Substitutions in a nanobody designed against archaeal translation initiation factor 6

The target was translation initiation factor 6 from Archaea, with this sequence: MEIRLETVLGSAEVGLFALPTDRYVILSKEINPSKVRVFQQVLKVDTILTSLADSILVAPFAAGNSNGLLLSKLVVDEELKKIKAALPDLNIHRLDTKYTAVGNLILCNDRGAVVSSLLGKNVAKVVADVLGTETVSSTVANRSYVGSLVAATNVGALVFVDAEDDELKLVEDVLHVNVDTGTVNGGVLFPRSGIAANSSGAIVGALTTGPELMTISRVFQR

The starting nanobody (VHH), numbered sequentially and not by an antibody scheme, was: QLQLVESGGGLVQAGGSLRLSCTASGFASSMGWFRQGPGKEREFVASIYSSGRIINYADSVKGRFTISRDNAKNTLYLQMNSLKSEDTAVYYCAAGNVFTDDPDVLEELLKYWGKGTRVTVSS

Here is the predicted structure of the unmutated complex.
């Protein structure tokens, strides 16, 4: 298990440029090769370099696990074709919803998903089918953007510090992982923004403090 | 540790054909061919995903060269037709677990390289 402190494109918000899983990682194509090698070494999965929605950001435009990948409607056909070519056996679906930042609305791993009620019941059913998991609608800290408020793997989840105890238990029960609250990058409240992690390791934003690293290490290490 | 061994190089007349092979000791998601001519920098030739989908061909070889792979044998092929003197080079097989459509990024990120096989095209 390896944890590395990094910047990506000059930013400590390293999680915004990556969608990691235990099968693949999607990285922003703008990341220079020396940083790509760090992600390869730490996460130890196939690496797909692409844009999503012609953006340098990845996290808002996608949510995925080892079974499936959900994309924003803003993802262009050329990007979709490349991802399908790279991952031909993955369930890939461009969500038909008015919300374009779907990655902020879906929290998942290989065992479960927690989705915002903003997506509605029909879209939530598509999410469950694509990811191959049970799916539950909930909030985190009474907020709708559950995907941005949690950094999760198949080992653990780090949650926004103001999350309620029943929300923490729900995430623990649905994702089948250890859960704790914490910050990243010296007090940033959104763990997803500063962490790109899977079962093999974590890339964490370079401004992350010693106390924050202790919590991250406890949550993501077996 | 993945090992790559190229074969099939040799002397061929301009306009002729040659088929290169590269046997890998294990699986890799991406494989490609690169070449280095006398006094030149190494350049991209072609690459292919494990799905059999072709990532790209260099403009200089499009329509003349065909890349393919046999995943059961962990073997990569390059069929070279209508050969020109400019195709004279040492051809290298490379492999790794990265998907990109940028050949310069691919060359930098492919981790495993063979020792090469020499192709000489005579006039």
């Amino acid at each position: 298990m390896e944890i590395r402190l990094e910047t990506v494109l000059g930013s400590a918000e390293v999680g915004l440029f990556a969608l990691p899983t235990d099968r693949y990682v999607i990285l922003s194509k703008e990341i220079n090769p020396s940083k790509v090698r760090v992600f390869q070494q730490v996460l130890k999965v196939d690496t797909i370099l692409t844009s999503l929605a012609d953006s340098i950001l990845v996290a808002p435009f996608a949510a995925g696990n080892s079974n499936g990948l959900l994309l924003s409607k803003l993802v262009v056909d050329e990007e979709l074709k490349k991802i399908k070519a790279a991952l031909p056996d993955l369930n890939i679906h461009r969500l038909d919803t008015k919300y374009t930042a779907v990655g902020n609305l879906i929290l998942c791993n290989d065992r479960g998903a927690v989705v915002s009620s903003l997506l509605g019941k029909n879209v939530a059913k598509v999410v469950a089918d694509v990811l191959g998991t049970e799916t539950v609608s909930s909030t985190v800290a009474n907020r709708s953007y559950v995907g941005s408020l949690v950094a999760a793997t198949n080992v653990g989840a780090l949650v926004f510090v103001d999350a309620e105890d029943d929300e923490l238990k729900l995430v623990e029960d649905v994702l089948h992982v250890n859960v704790d609250t914490g910050t990243v990058n010296g007090g940033v409240l959104f763990p997803r923004s500063g962490i790109a992690a899977n079962s093999s390791g974590a890339i964490v934003g370079a401004l992350t403090t010693g106390p924050e690293l202790m919590t991250i290490s406890r949550v993501f290490q077996r | 540790q993945l090992q790559l061994v190229e074969s099939g190089g040799g002397l061929v007349q301009a306009g002729g054909s040659l088929r290169l092979s590269c046997t890998a000791s294990g699986f890799a998601s991406s494989m490609g061919w690169f070449r280095q001519g006398p006094g030149k920098e190494r350049e991209f030739v072609a690459s292919i995903y494990s799905s059999g989908r072709i990532i790209n061909y260099a403009d200089s070889v499009k329509g003349r060269f065909t890349i393919s792979r046999d995943n059961a044998k962990n073997t990569l092929y390059l069929q070279m037709n209508s050969l020109k003197s400019e195709d004279t080079a040492v051809y290298y097989c490379a492999a790794g677990n990265v998907f990109t459509d940028d050949p310069d990024v691919l060359e930098e990120l492919l981790k495993y390289w063979g020792k090469g096989t020499r192709v000489t095209v005579s006039s």

None of these nanobodies was made or assayed, so every structure and effect on binding is a prediction.

The first mutant, E108Q in the nanobody's CDR3, was predicted to improve binding. Glu108 had rested on the target's Pro33 and formed a salt bridge with Arg37 on the same helix. Gln108 kept the proline contact and traded the salt bridge for a backbone hydrogen bond to Arg37, while the binder's Tyr49 gained a hydrogen bond to the target's Asp46. A neutral amide of similar size apparently served better here than the charge. This mutant became the incumbent.

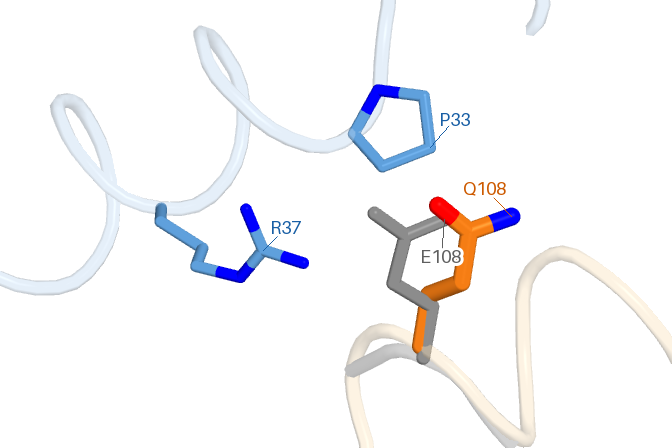
E108Q with the old side chain in gray, the new one in orange, and the target's Pro33 and Arg37 in blue. Throughout, dashed lines are the polar contacts of just the one model drawn; only those that persist from model to model count as bonds in the text.

Y49D, in CDR2, was predicted to impair binding severely. Besides bonding to the target's Asp46, the tyrosine had lain against Ala86, whereas the aspartate only grazed Ala85 and Ala86. The binder's Ser29 also lost its hydrogen bond to Asp46, though its Ile54 picked up contact with the target's Lys82. Removing a broad ring and bringing a carboxylate near an acidic target residue probably both hurt. Tyrosine was retained.

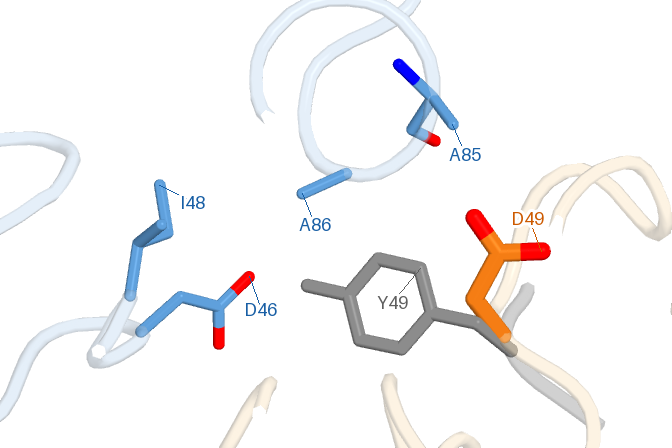
Y49D beside the target's Asp46, Ile48, Ala85 and Ala86.

With N97L, early in CDR3, the nanobody was predicted to bind more weakly than the incumbent. Leucine preserved the main-chain hydrogen bond to Thr47, in a strand of the target, but the binder's neighboring Val98 lost its packing against the target's Thr47 and Leu49. A bulkier, nonpolar side chain may have disturbed how the loop sat along that strand. The substitution was dropped.

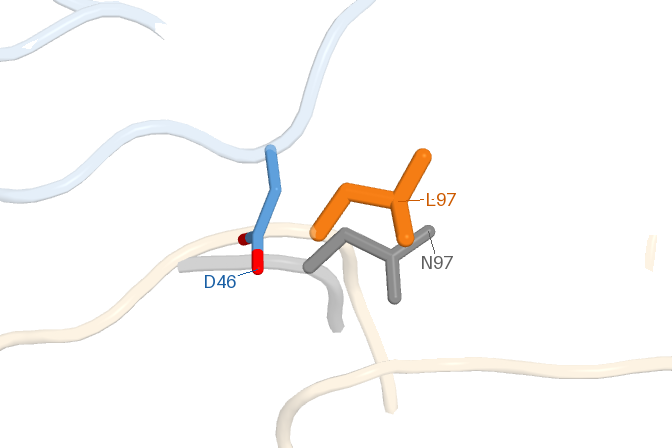
N97L shown with the target's Asp46.

The substitution D101G, further along CDR3, was predicted to be highly damaging. Asp101 had formed a salt bridge with Lys82 on a target helix, and glycine made no lasting contact in its place. The hydrogen bond from the binder's Tyr49 to the target's Asp46 disappeared too. The missing charge pair was the simplest explanation, although glycine could also have loosened the loop. The incumbent stood.

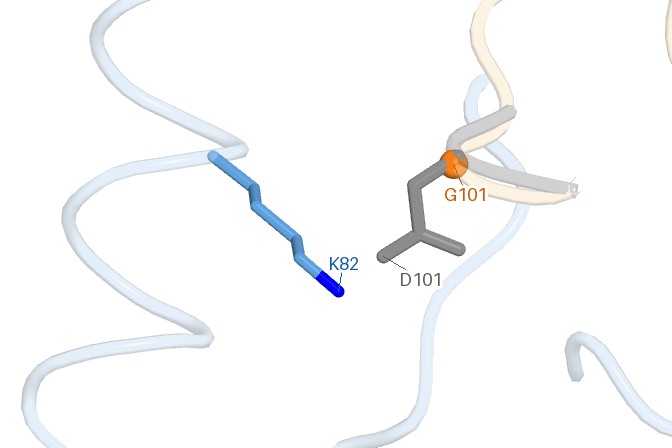
D101G and the target's Lys82.

At the same position, the D101H mutant was predicted to bind far more weakly than the incumbent. It could not be placed reliably on the target, so there were no new contacts to compare with the salt bridge to Lys82. Histidine is mostly neutral and cannot offer a lysine the same attraction. Together with the glycine result, this suggested that the site needed a negative charge, and Asp101 stayed.

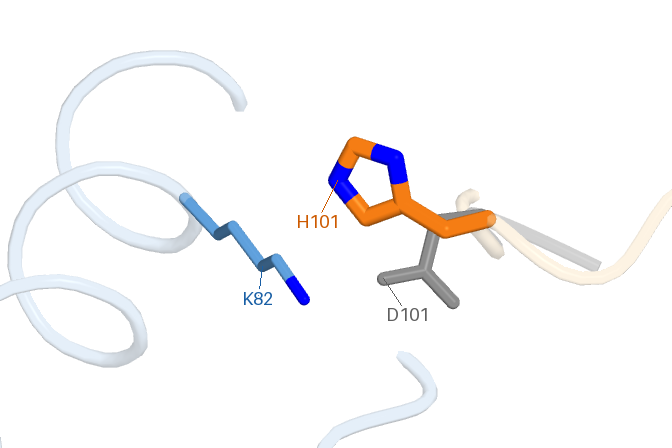
D101H shown with Lys82 of the target.

I54L, in CDR2, was predicted to be advantageous. Leucine lay against the target's Ala85 and Ala86 just as isoleucine had, and the binder's Ser29 lost its hydrogen bond to the target's Asp46, so the contacts did not explain the gain. Moving the side-chain branch away from the backbone may have eased the fit over these small helical residues. The incumbent now carried E108Q+I54L.

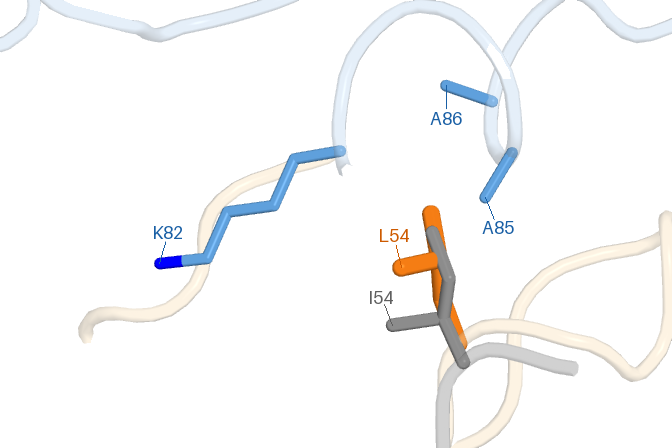
I54L with the target's Lys82, Ala85 and Ala86.

Reversing a charge late in CDR3 with K111D was predicted to impair binding greatly. Lys111 had made no persistent contact with the target, and the aspartate merely brushed the target's Arg37. Such a marginal contact did not account for the loss. One possibility was that another carboxylate, in a loop already rich in acidic residues, destabilized the conformation used for binding. Lysine was kept.

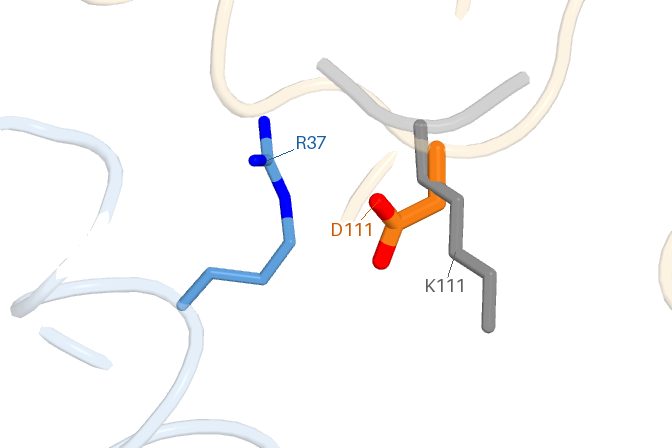
K111D and the target's Arg37.

The CDR3 mutant V105Y was predicted to bind more weakly. Valine had only skimmed the target's Pro33 and Leu49. Tyrosine settled against Pro33 and hydrogen-bonded to the backbone of the target's Ile31, and the binder's Ser29 recovered its bond to Asp46. These added contacts left the outcome unexplained, though fitting the large ring may have strained the loop. The incumbent was unchanged.

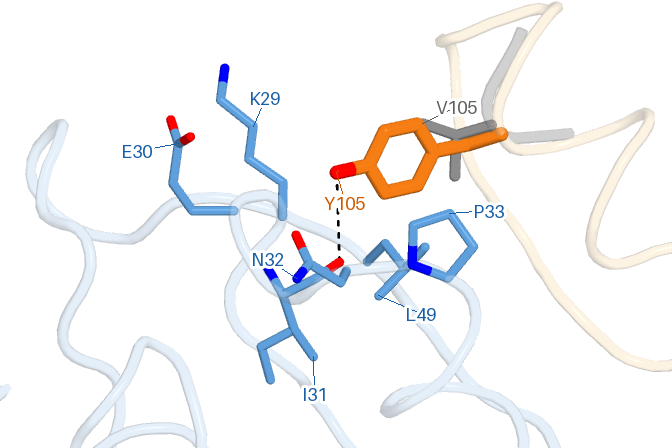
V105Y with the target's Lys29 through Pro33, and Leu49.

For F99N, in CDR3, the predicted effect was very damaging. Both residues made main-chain hydrogen bonds with the target's Thr47 and Leu49, but phenylalanine had also covered the intervening Ile48, whereas asparagine touched Ala86 instead. Backbone pairing alone was apparently insufficient, and a small polar amide was probably a poor replacement for a ring on this hydrophobic patch. Phe99 remained.

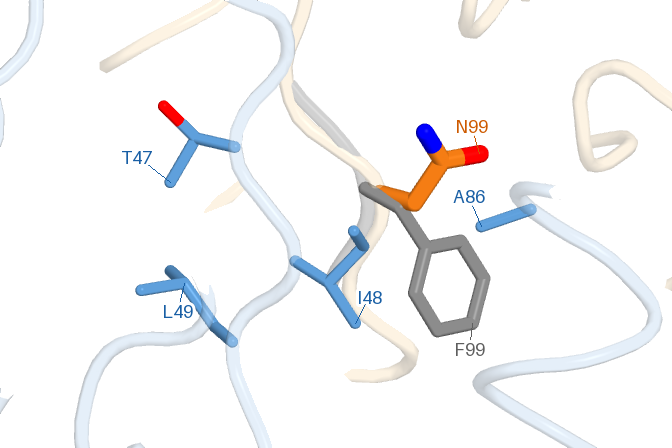
F99N alongside the target's Thr47, Ile48, Leu49 and Ala86.

Back in CDR2, the Y49W mutant was predicted to bind more tightly. In the incumbent, Tyr49 had simply leaned on the target's Ala86. Tryptophan spread across Asp46, Ile48 and Ala86 and hydrogen-bonded to the Ala86 backbone. Elsewhere, the binder's Ser29 regained its bond to Asp46, and its Asn97 formed hydrogen bonds with the target's Gln40 and the backbone of Val45. The larger indole, with its NH donor, seemed well suited to bridging the target's strand and helix. The incumbent became E108Q+I54L+Y49W.

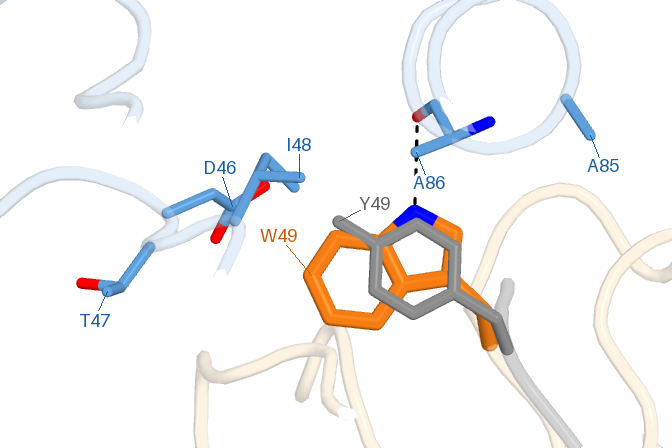
Y49W with the target's Asp46, Thr47, Ile48, Ala85 and Ala86.

V98Y, in CDR3, was predicted to impair binding sharply. Valine had sat on Thr47 and Leu49 of the target strand. Tyrosine kept Thr47 but left Leu49, reaching toward Val36 and Gln40 on the nearby helix. The binder's Asn97 lost its bonds to Gln40 and Val45, and its Arg53 came away from the target's Ala85. The ring probably crowded the space Asn97 needed, and the substitution was not kept.

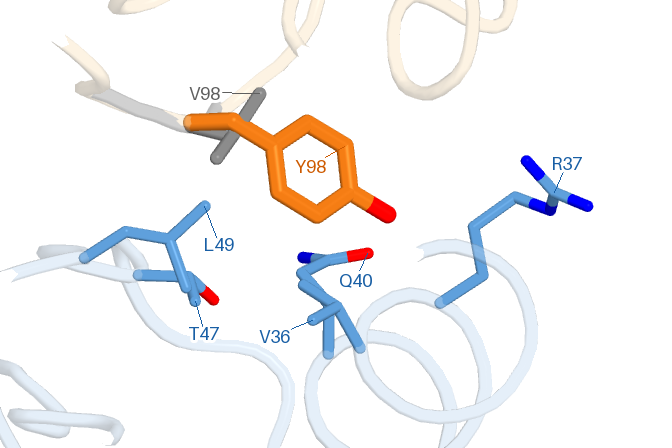
V98Y among the target's Val36, Arg37, Gln40, Thr47 and Leu49.

In CDR1, S29N was predicted to be damaging. Asparagine hydrogen-bonded to the target's Asp46 as serine had, but other binder residues lost contacts: Trp49 with Asp46, Ser51 with Pro88, and Asn97 with Gln40. Making the same bond with a longer side chain may have nudged the nanobody out of position. Serine stayed in the incumbent.

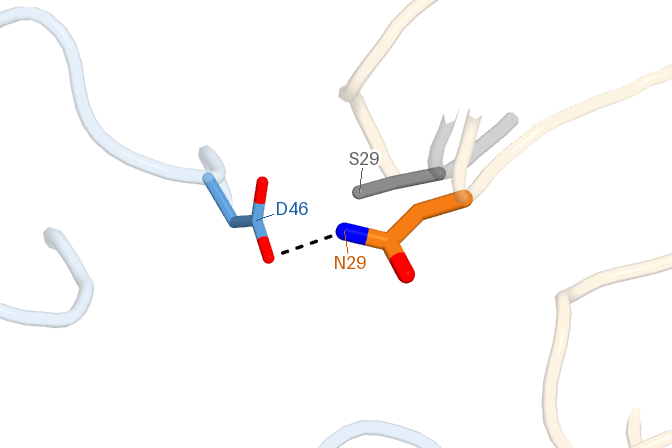
S29N next to the target's Asp46.

The CDR3 substitution F99W was predicted to be tolerated, leaving binding about the same. Tryptophan maintained the main-chain bonds to the target's Thr47 and Leu49 but gave up the packing on Ile48, while the binder's Leu54 gained contact with the target's Lys82. The Ile48 contact was thus apparently not indispensable, and aromatic bulk, perhaps supporting the loop, may have mattered more. With no clear advantage, the mutant did not replace the incumbent.

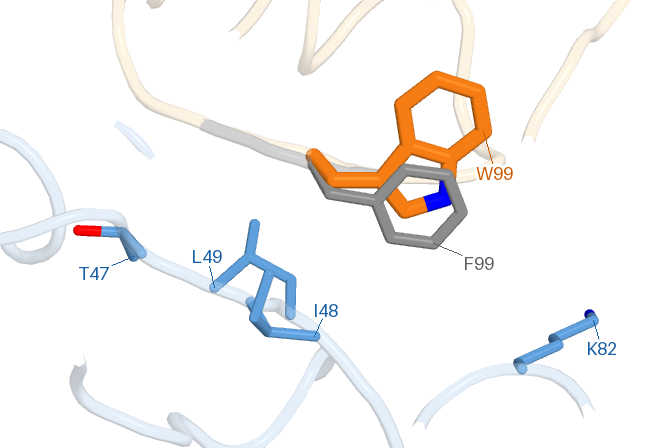
F99W with the target's Thr47, Ile48, Leu49 and Lys82.

With F99D, the nanobody was predicted to bind much more weakly. No trustworthy arrangement of the complex emerged, so the fate of phenylalanine's contacts with the target's Thr47, Ile48 and Leu49 could not be read. A carboxylate is costly to bury, and the result fitted a preference for large aromatic residues over small polar ones here. Phenylalanine was retained.

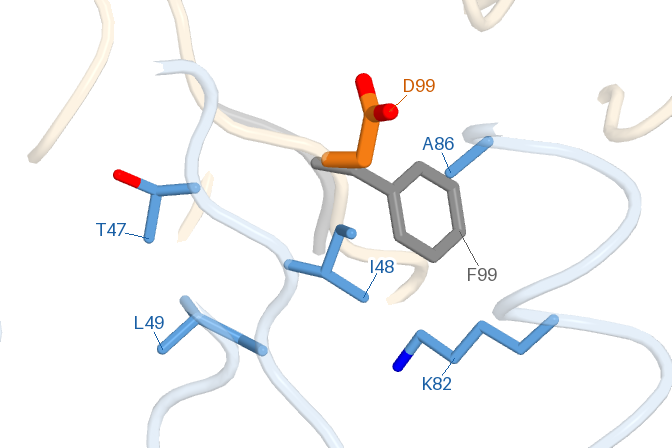
F99D shown with the target's Thr47, Ile48, Leu49, Lys82 and Ala86.

The best design overall was E108Q+I54L+Y49W, which had a confidently modelled interface and was predicted to bind far more tightly than the starting nanobody. Its sequence was: QLQLVESGGGLVQAGGSLRLSCTASGFASSMGWFRQGPGKEREFVASIWSSGRLINYADSVKGRFTISRDNAKNTLYLQMNSLKSEDTAVYYCAAGNVFTDDPDVLEQLLKYWGKGTRVTVSS

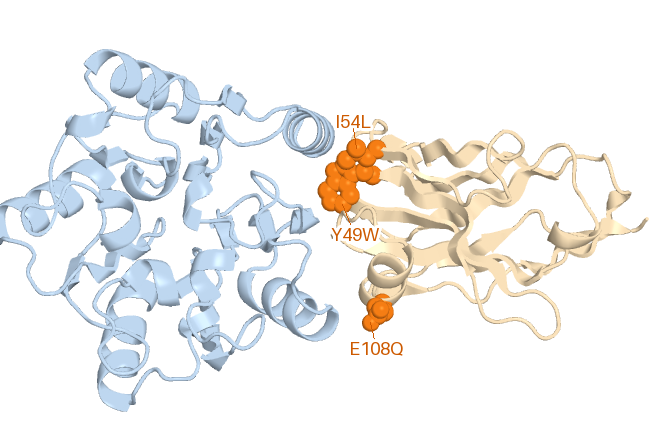
The whole final complex, with the target in pale blue, the binder in pale orange, and the side chains that differ from the start as orange spheres.

Taken together, the predictions favored a binder whose CDR3 paired with the target's Thr47 to Leu49 strand through the main chain of positions 97 and 99. That stretch did best with a polar asparagine at 97, a compact valine at 98 and a large aromatic residue at 99, followed by an aspartate at 101 to meet the target's Lys82. Against the target's Ala85 and Ala86, the preferred CDR2 offered leucine at 54, with tryptophan at 49 spanning from Ala86 to the strand. A short serine at binder position 29 suited the target's Asp46, and glutamine was preferred to glutamate at 108, beside the target's Pro33 and Arg37.

The predictions disfavored small polar or acidic replacements for the binder's aromatic residues, loss of the negative charge at 101, and charge reversal at 111. They also went against the larger side chains tried at 29, 97, 98 and 105, even where these preserved a hydrogen bond or added new contacts.